# Editing a nanobody against a putative RNA-directed DNA polymerase

Our target is a putative RNA-directed DNA polymerase from the 50 kb inversion clade, possibly just one domain of it. The site is a mostly helical surface with neighboring loops.

Here is the target: MSKFDIEKFDGKISFSIWRVQMRVVLIQSRLKKVLDGKSKKPTSMTDDQWDELDEKTLSSIQLCLSNEVLLEVANKETVAALWLKLETLYMT

And here is our starting nanobody: QVQLVESGGGSVQAGGSLRLSCAASGNTSSLNVMGWFRQGPGKEREGVASIIIILGVTYYTDSVKGRFTISQDNAKNTIYLQMNSLKPEDTAMYFCAGLKVRSGSSPFGFENGYWGRGTQVTVSS

The predicted pose of the binder on its target:
């Protein structure tokens, strides 16, 4: 199994394990800052560049969710907001 | 517009290996996921492997796990499929596909994506 083979999160598998695996993927892809929100935007990056990176990262994380889970978070417009909602729903 | 061009197909004996390539051109920055699909004679098209480009996250159908590996070279806008331990049942036309937006819950939901013309893989016993 390659380092980047993670299971889609379907609300039935362990969110705690999936969360750790996804964070590793984001760190290795140098996308951890997007998870932490716009306060972590590098000064060398414009707001438009940040928004584009956030949008692409958001869409990519959504591809790692089942339709059932996606429906619960589909209205979130940033990675940080989506991530907070997943934690709220599935971290007990 | 995105164009996808497959290469690397051919004939091989069972137990052999082949490596497929899919080069993407055009507005490739709009693609979020790419994948490999196959269609055997008289069968429906099925997903084989997919990769989420910016994350490097991969998915495989069960019948190829441990034998096939999807990979990418982002500098060349190219994905690959390394096919090892080939079996006669792997014989099919192999298609490359790319997708901007999510289509369903399946890692292989590429119905409205961009498609290549395919490359034939034939595995003889």

Numbering runs sequentially along each chain, without an antibody scheme. Nothing here is measured: structures and binding effects are all computed. Each mutant is built on the incumbent, the best design so far, and compared with it. Edited residues belong to the binder, and the partners they touch belong to the target.

## Asn32Tyr and Ser105Leu

Asn32, in CDR1, grazes Lys56, Ser59, Ser60 and Leu63. Ser105, in CDR3, hydrogen-bonds to Lys8 through its backbone and meets Ser66 and Asn67.

Predicted recognition of the target is intact, and the incumbent stays. Tyr32 rests on Ser59 and Leu63, and Leu105 on Asn67 and Leu70. Perhaps the new packing offsets the lost bond.

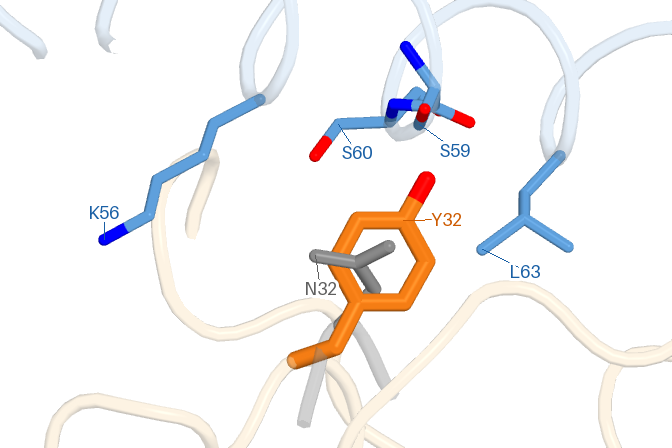
Asn32Tyr beside Lys56, Ser59, Ser60 and Leu63, with the old side chain gray, the new one orange and target residues blue. These views use one predicted model apiece and draw its polar contacts as dashes; some don't hold up in repeat predictions, and the text doesn't count them.

## Ser29Asp and Ile52Met

The binder's Ser29 makes a backbone hydrogen bond to Lys56. Ile52, in CDR2, lies against Ser60 and Leu63.

Upon these edits, the complex is predicted to form far less readily, so we drop them. No reliable pose emerges. Flexible methionine may fit worse than branched isoleucine, though the new charge could also matter.

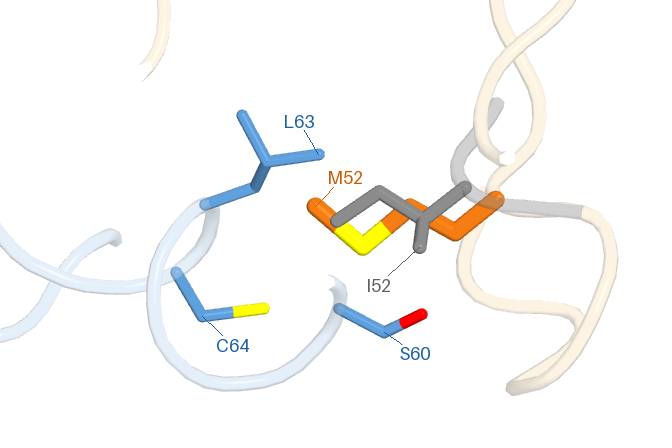
Ile52Met with target Ser60, Leu63 and Cys64.

## Ile52Phe and Ser105Asp

We revisit Ile52, on Ser60 and Leu63, and Ser105, beside Lys8, Ser66 and Asn67.

This mutant is a far weaker predicted binder and is discarded. Again its placement is uncertain. The ring may be too bulky, or aspartate costly to shield from water.

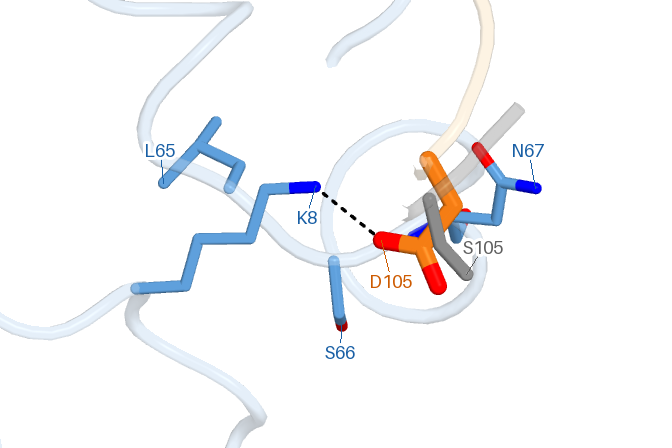
Ser105Asp with target Lys8, Leu65, Ser66 and Asn67.

## Leu55Asp and Val57Phe

In CDR2, Leu55 covers Val25 and Ser60 and has a backbone hydrogen bond to the target's Ser29. Val57 touches Ile6 and Val25.

The modelled complex is likely far looser, and the incumbent holds. There is no dependable pose, but charge against hydrophobic Val25 and crowding by phenylalanine are both plausible causes.

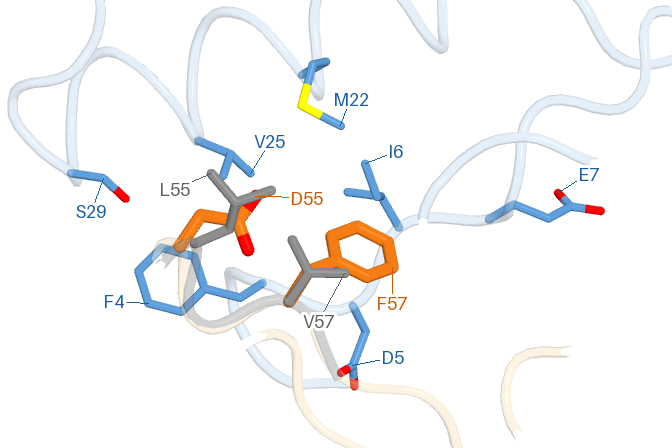
Leu55Asp and Val57Phe, designs superimposed, near target Ile6, Met22, Val25 and Ser29.

## Val57Trp and Pro107Ser

Val57 sits on Ile6 and Val25, while Pro107, in CDR3, leans on Lys8.

Predicted recognition is poorer, so neither edit stays. Trp57 reaches Met22, Val25 and Cys64, Ser107 has no lasting partner, and the binder shifts, bringing its Val101 onto Leu63. The large ring may fit only by displacing the binder.

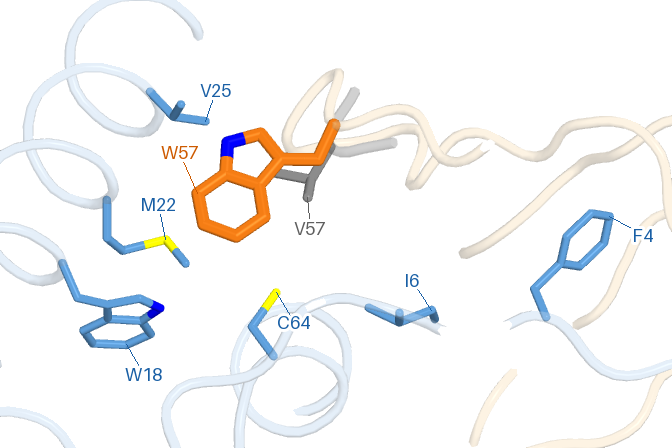
Val57Trp among target Ile6, Trp18, Met22, Val25 and Cys64.

## Gly104Val and Ser106Gln

These CDR3 residues only brush the target, Gly104 at Asn67 and Ser106 at Lys8.

Upon these edits, the complex is predicted to form more readily, and we have a new incumbent. Neither new residue holds a steady contact, so contacts don't explain the gain. Replacing glycine might restrain the loop.

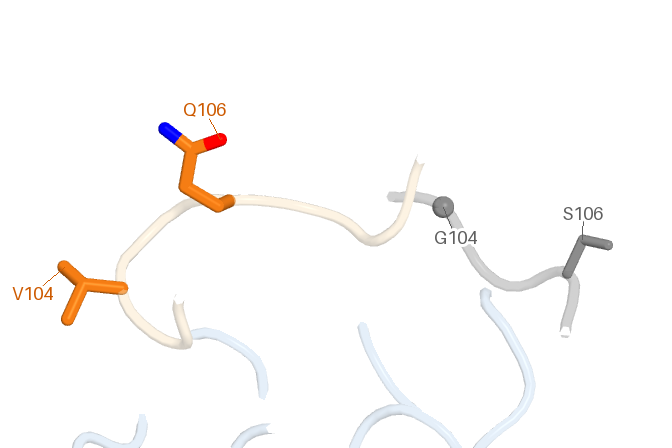
Gly104Val and Ser106Gln, designs superimposed, with no target residue close enough to draw.

## Ser29Asn and Asn32Pro

The binder's Ser29 still bonds to Lys56, and Asn32 skims Lys56, Ser59 and Leu63.

This mutant is a weaker predicted binder, and we leave it. Asn29 only grazes Lys56, as Pro32 does Ser60 and Leu63. Proline restricts the backbone and may distort CDR1.

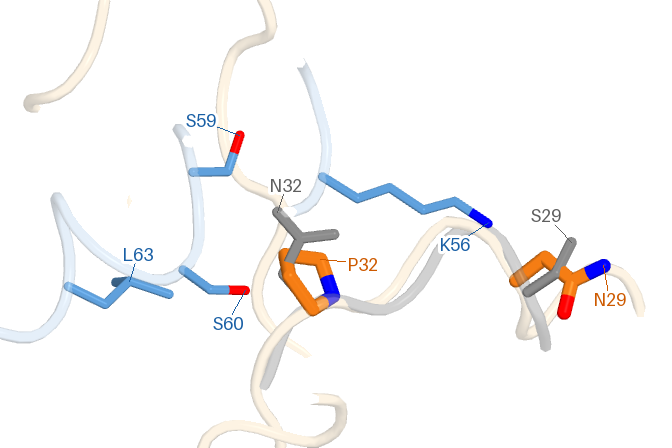
Asn32Pro and Ser29Asn near target Lys56, Ser59, Ser60 and Leu63.

## Ile54Tyr and Thr58Trp

Ile54, in CDR2, meets the target's Leu31 and Lys56, with a backbone hydrogen bond to the target's Ser29. Thr58 now touches Lys3.

The modelled complex is likely looser, and both edits go. Tyr54 adds Leu53 and Thr57 but loses the hydrogen bond, while Trp58 lies on Ser2 and Phe4. These rings may be too large to seat well.

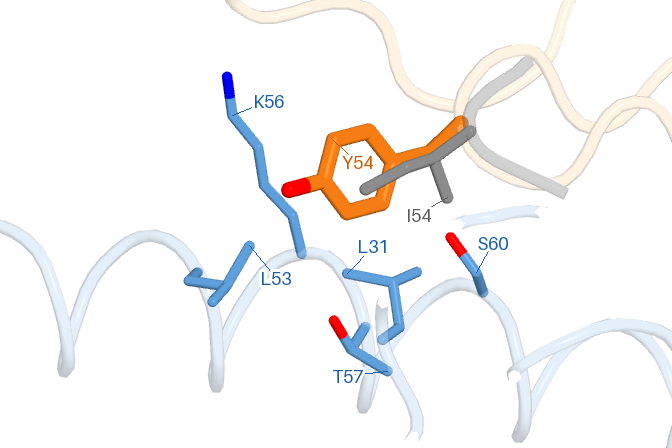
Ile54Tyr with target Leu31, Leu53, Lys56, Thr57 and Ser60.

## Ile54Leu and Pro107Ile

Ile54 has those same partners, and Pro107 by now has no steady one.

Predicted recognition is better, and this mutant becomes the incumbent. Leu54 gives up the hydrogen bond but spans the target's Leu31, Lys56, Thr57 and Ser60. Ile107 settles on Gln62, Leu63 and Leu70, and the binder's Gly56 bonds to Ser2, backbone to backbone. Either edit could help by burying nonpolar surface.

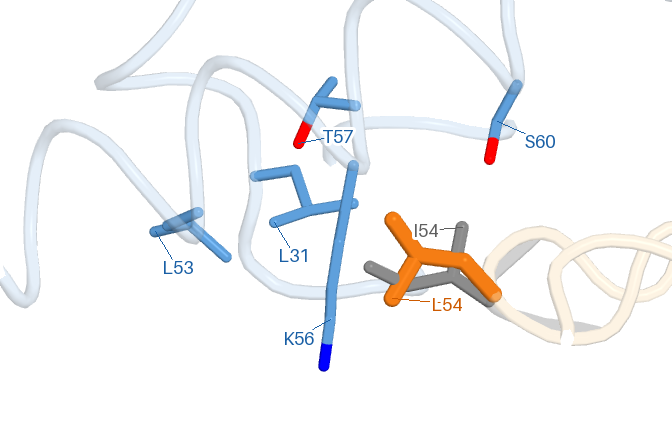
Ile54Leu with target Leu31, Leu53, Lys56, Thr57 and Ser60.

## Leu54Met and Tyr59Ser

Leu54 lies on the target's Leu31, Lys56, Thr57 and Ser60. Tyr59, in CDR2, rests on Lys8.

Upon these edits, the complex is predicted to form far less readily, so we discard them. Met54 misses Ser60, and Ser59 merely brushes Asp5. The binder's Thr58 gains hydrogen bonds to Phe4, but its Ser29 and Gly56 lose theirs. Removing tyrosine's broad face may loosen this edge.

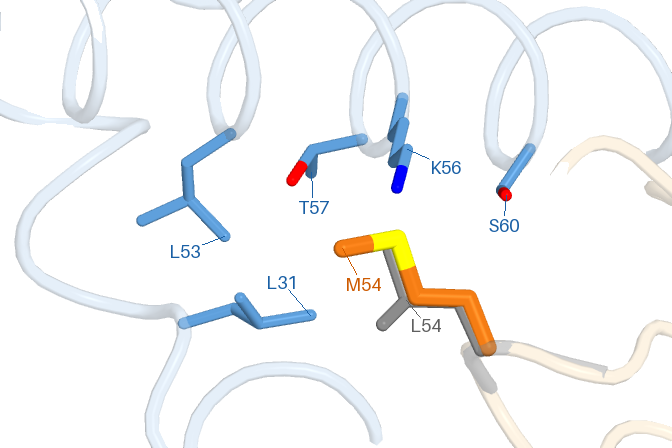
Leu54Met with target Leu31, Leu53, Lys56, Thr57 and Ser60.

## Ile52Leu and Leu55Gln

Ile52 contacts Ser60 and Leu63, and Leu55 contacts Val25 and Ser60.

This mutant is a far weaker predicted binder, and we set it aside. It finds no convincing pose. Polar glutamine may suit Val25 poorly, and position 52 may need isoleucine's particular shape.

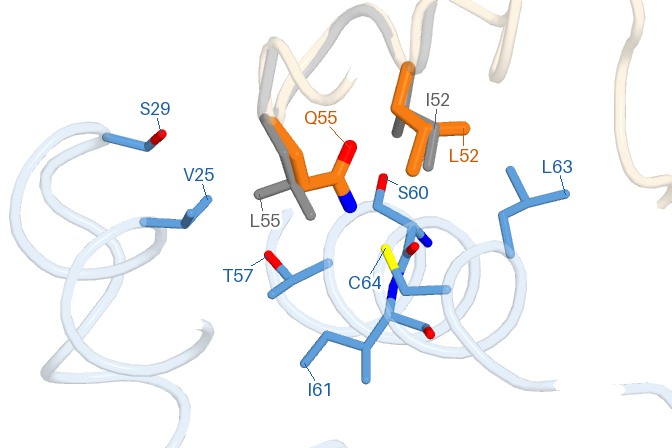
Leu55Gln and Ile52Leu, designs superimposed, near target Val25, Ser60 and Leu63.

## Lys100Ser and Ser103Gly

Neither of these CDR3 residues has a steady target contact.

The modelled complex is likely tighter, so this mutant takes over. Ser100 stays unengaged, but Gly103 makes a backbone hydrogen bond to Gln62. The pose shifts: the binder's Asn32 and Gln106 reach Leu63, and Gln106 bonds to the backbone of the target's Ser59. The binder's Ser29 and Gly56 lose their bonds, and Ile107 leaves Gln62. Glycine's flexibility may let CDR3 settle differently, though removing lysine could contribute.

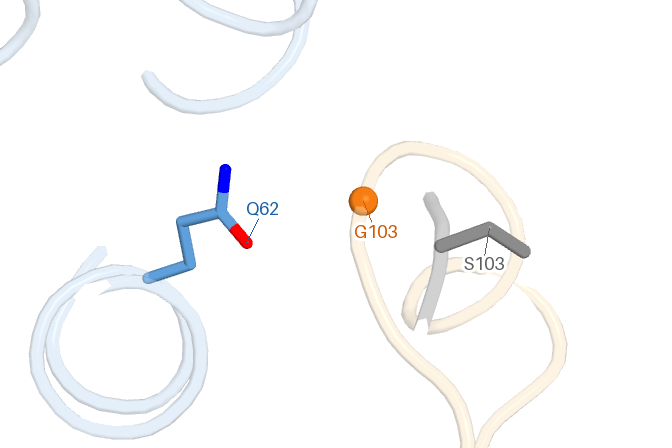
Ser103Gly beside target Gln62.

## Leu55Ile and Glu111Asp

Leu55 sits on Val25 and Ser60. Glu111, in CDR3, has no lasting partner.

Predicted recognition is essentially unchanged, and we keep the incumbent. Ile55 has the same partners and Asp111 none, though Leu54 slips off Ser60. Either branched hydrophobe seems acceptable at 55.

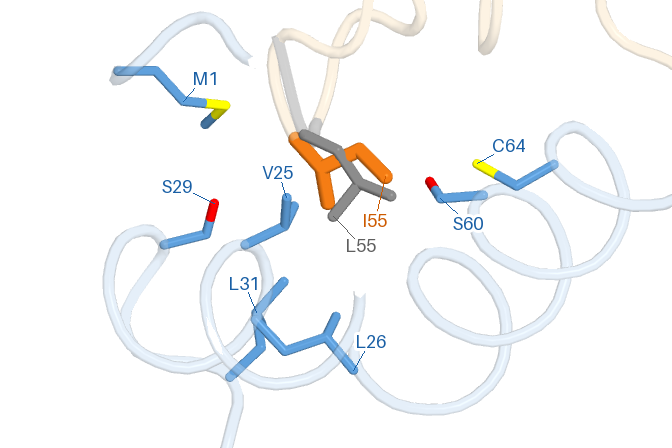
Leu55Ile near target Val25, Leu26, Ser29, Leu31 and Ser60.

## Leu55Ile and Val101Ala

The same edit over Val25 and Ser60 now accompanies one at Val101, which has no steady contact.

Upon these edits, the complex is predicted to form less readily, and neither is kept. Ile55 retains its partners and Ala101 touches Lys56. Other contacts reshuffle, with Asn32 leaving Leu63 and bonding to Ser60. Since Leu55Ile was tolerated before, alanine is the likelier cause, perhaps by supporting CDR3 less well.

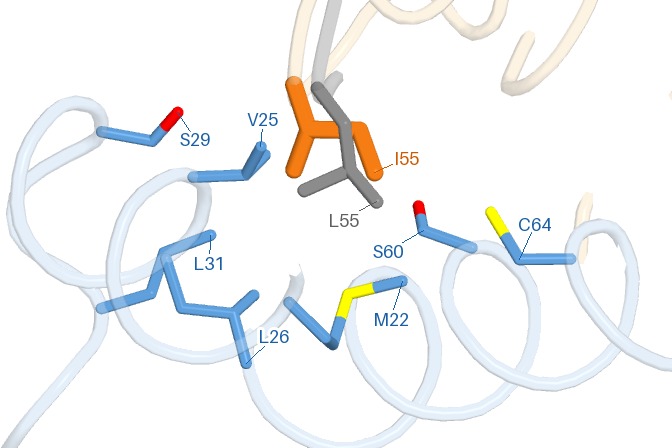
Leu55Ile near target Met22, Val25, Leu26 and Ser60.

## Leu55Ile and Gln106Gly

Leu55 again starts on Val25 and Ser60. Gln106 bonds to the backbone of Ser59 and lies against Gln62 and Leu63.

This mutant is a weaker predicted binder, and the incumbent remains. Ile55 keeps its contacts, but Gly106 holds none. The pose shifts, Asn32 leaves Leu63, and Ile107 trades Asn67 for Leu63. Glutamine has probably become an anchor.

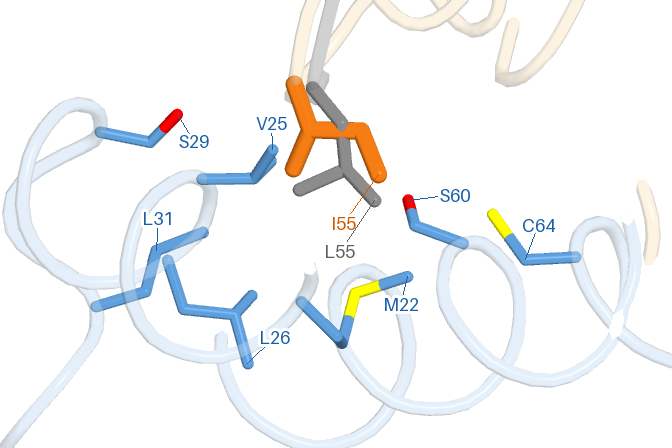
Leu55Ile with target Val25, Ser29, Ser60 and Cys64.

## Asn32Asp and Leu54Ile

Asn32 now hydrogen-bonds to Ser59 and touches Leu63. Leu54 spans the target's Leu31, Lys56, Thr57 and Ser60.

The modelled complex is likely looser, so both edits are dropped. Asp32 forms a salt bridge with Lys56, and Ile54 regains its bond to the target's Ser29 but loses Thr57. Despite further backbone bonds from CDR1, Gln106 loses its bond to Ser59 and Ile107 leaves Asn67. The gains apparently fail to repay that disruption.

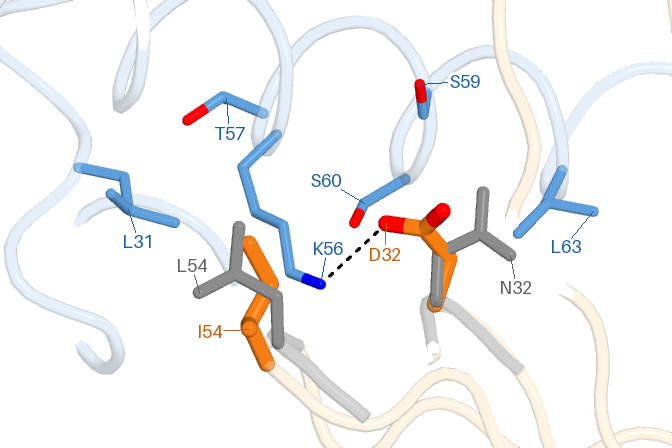
Leu54Ile and Asn32Asp near target Leu31, Lys56, Thr57, Ser59, Ser60 and Leu63.

## What this target wants

The best design carries Ile54Leu, Lys100Ser, Ser103Gly, Gly104Val, Ser106Gln and Pro107Ile. Its predicted binding is far better than the starting design's, and its modelled interface is confident.

Here is its sequence: QVQLVESGGGSVQAGGSLRLSCAASGNTSSLNVMGWFRQGPGKEREGVASIIILLGVTYYTDSVKGRFTISQDNAKNTIYLQMNSLKPEDTAMYFCAGLSVRGVSQIFGFENGYWGRGTQVTVSS

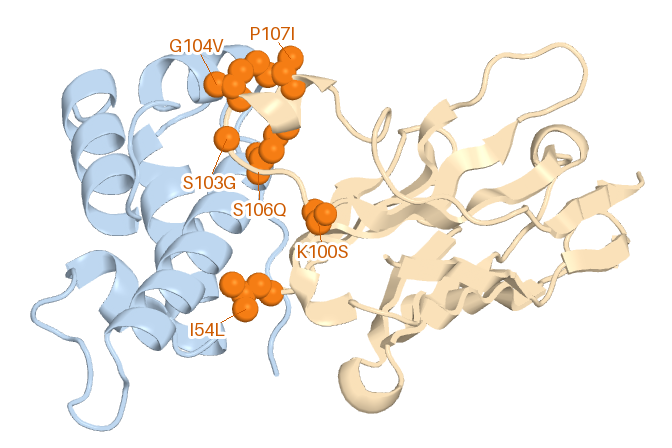
The final complex, target pale blue and binder pale orange, with side chains that differ from the start as orange spheres.

Edits came in pairs, so individual preferences are inferences. The predictions favor branched hydrophobes in CDR2: Ile52 on Ser60 and Leu63, Leu54 between the target's Leu31 and Thr57, leucine or isoleucine at 55 over Val25, and compact Val57 on Ile6 and Val25. Alongside them, the binder's Tyr59 covers Glu7 and Lys8.

From CDR1, Asn32 and Val33 share Leu63, with asparagine also bonding to the target's Ser59. In CDR3, the predictions favor flexible Gly103 at Gln62, long, polar Gln106 across Ser59, Gln62 and Leu63, and hydrophobic Ile107 on Asn67 and Leu71. The binder's Arg102, initially near the like-charged Lys8, ends in a salt bridge with Glu55.

They disfavor mutants that replace Ile52, put polar groups at 55 or rings at 54 or 57, place proline or aspartate at 32, or trim the binder's Tyr59, Val101 or Gln106. Above all, they favor hydrophobic side chains that fit over ones that are merely bigger.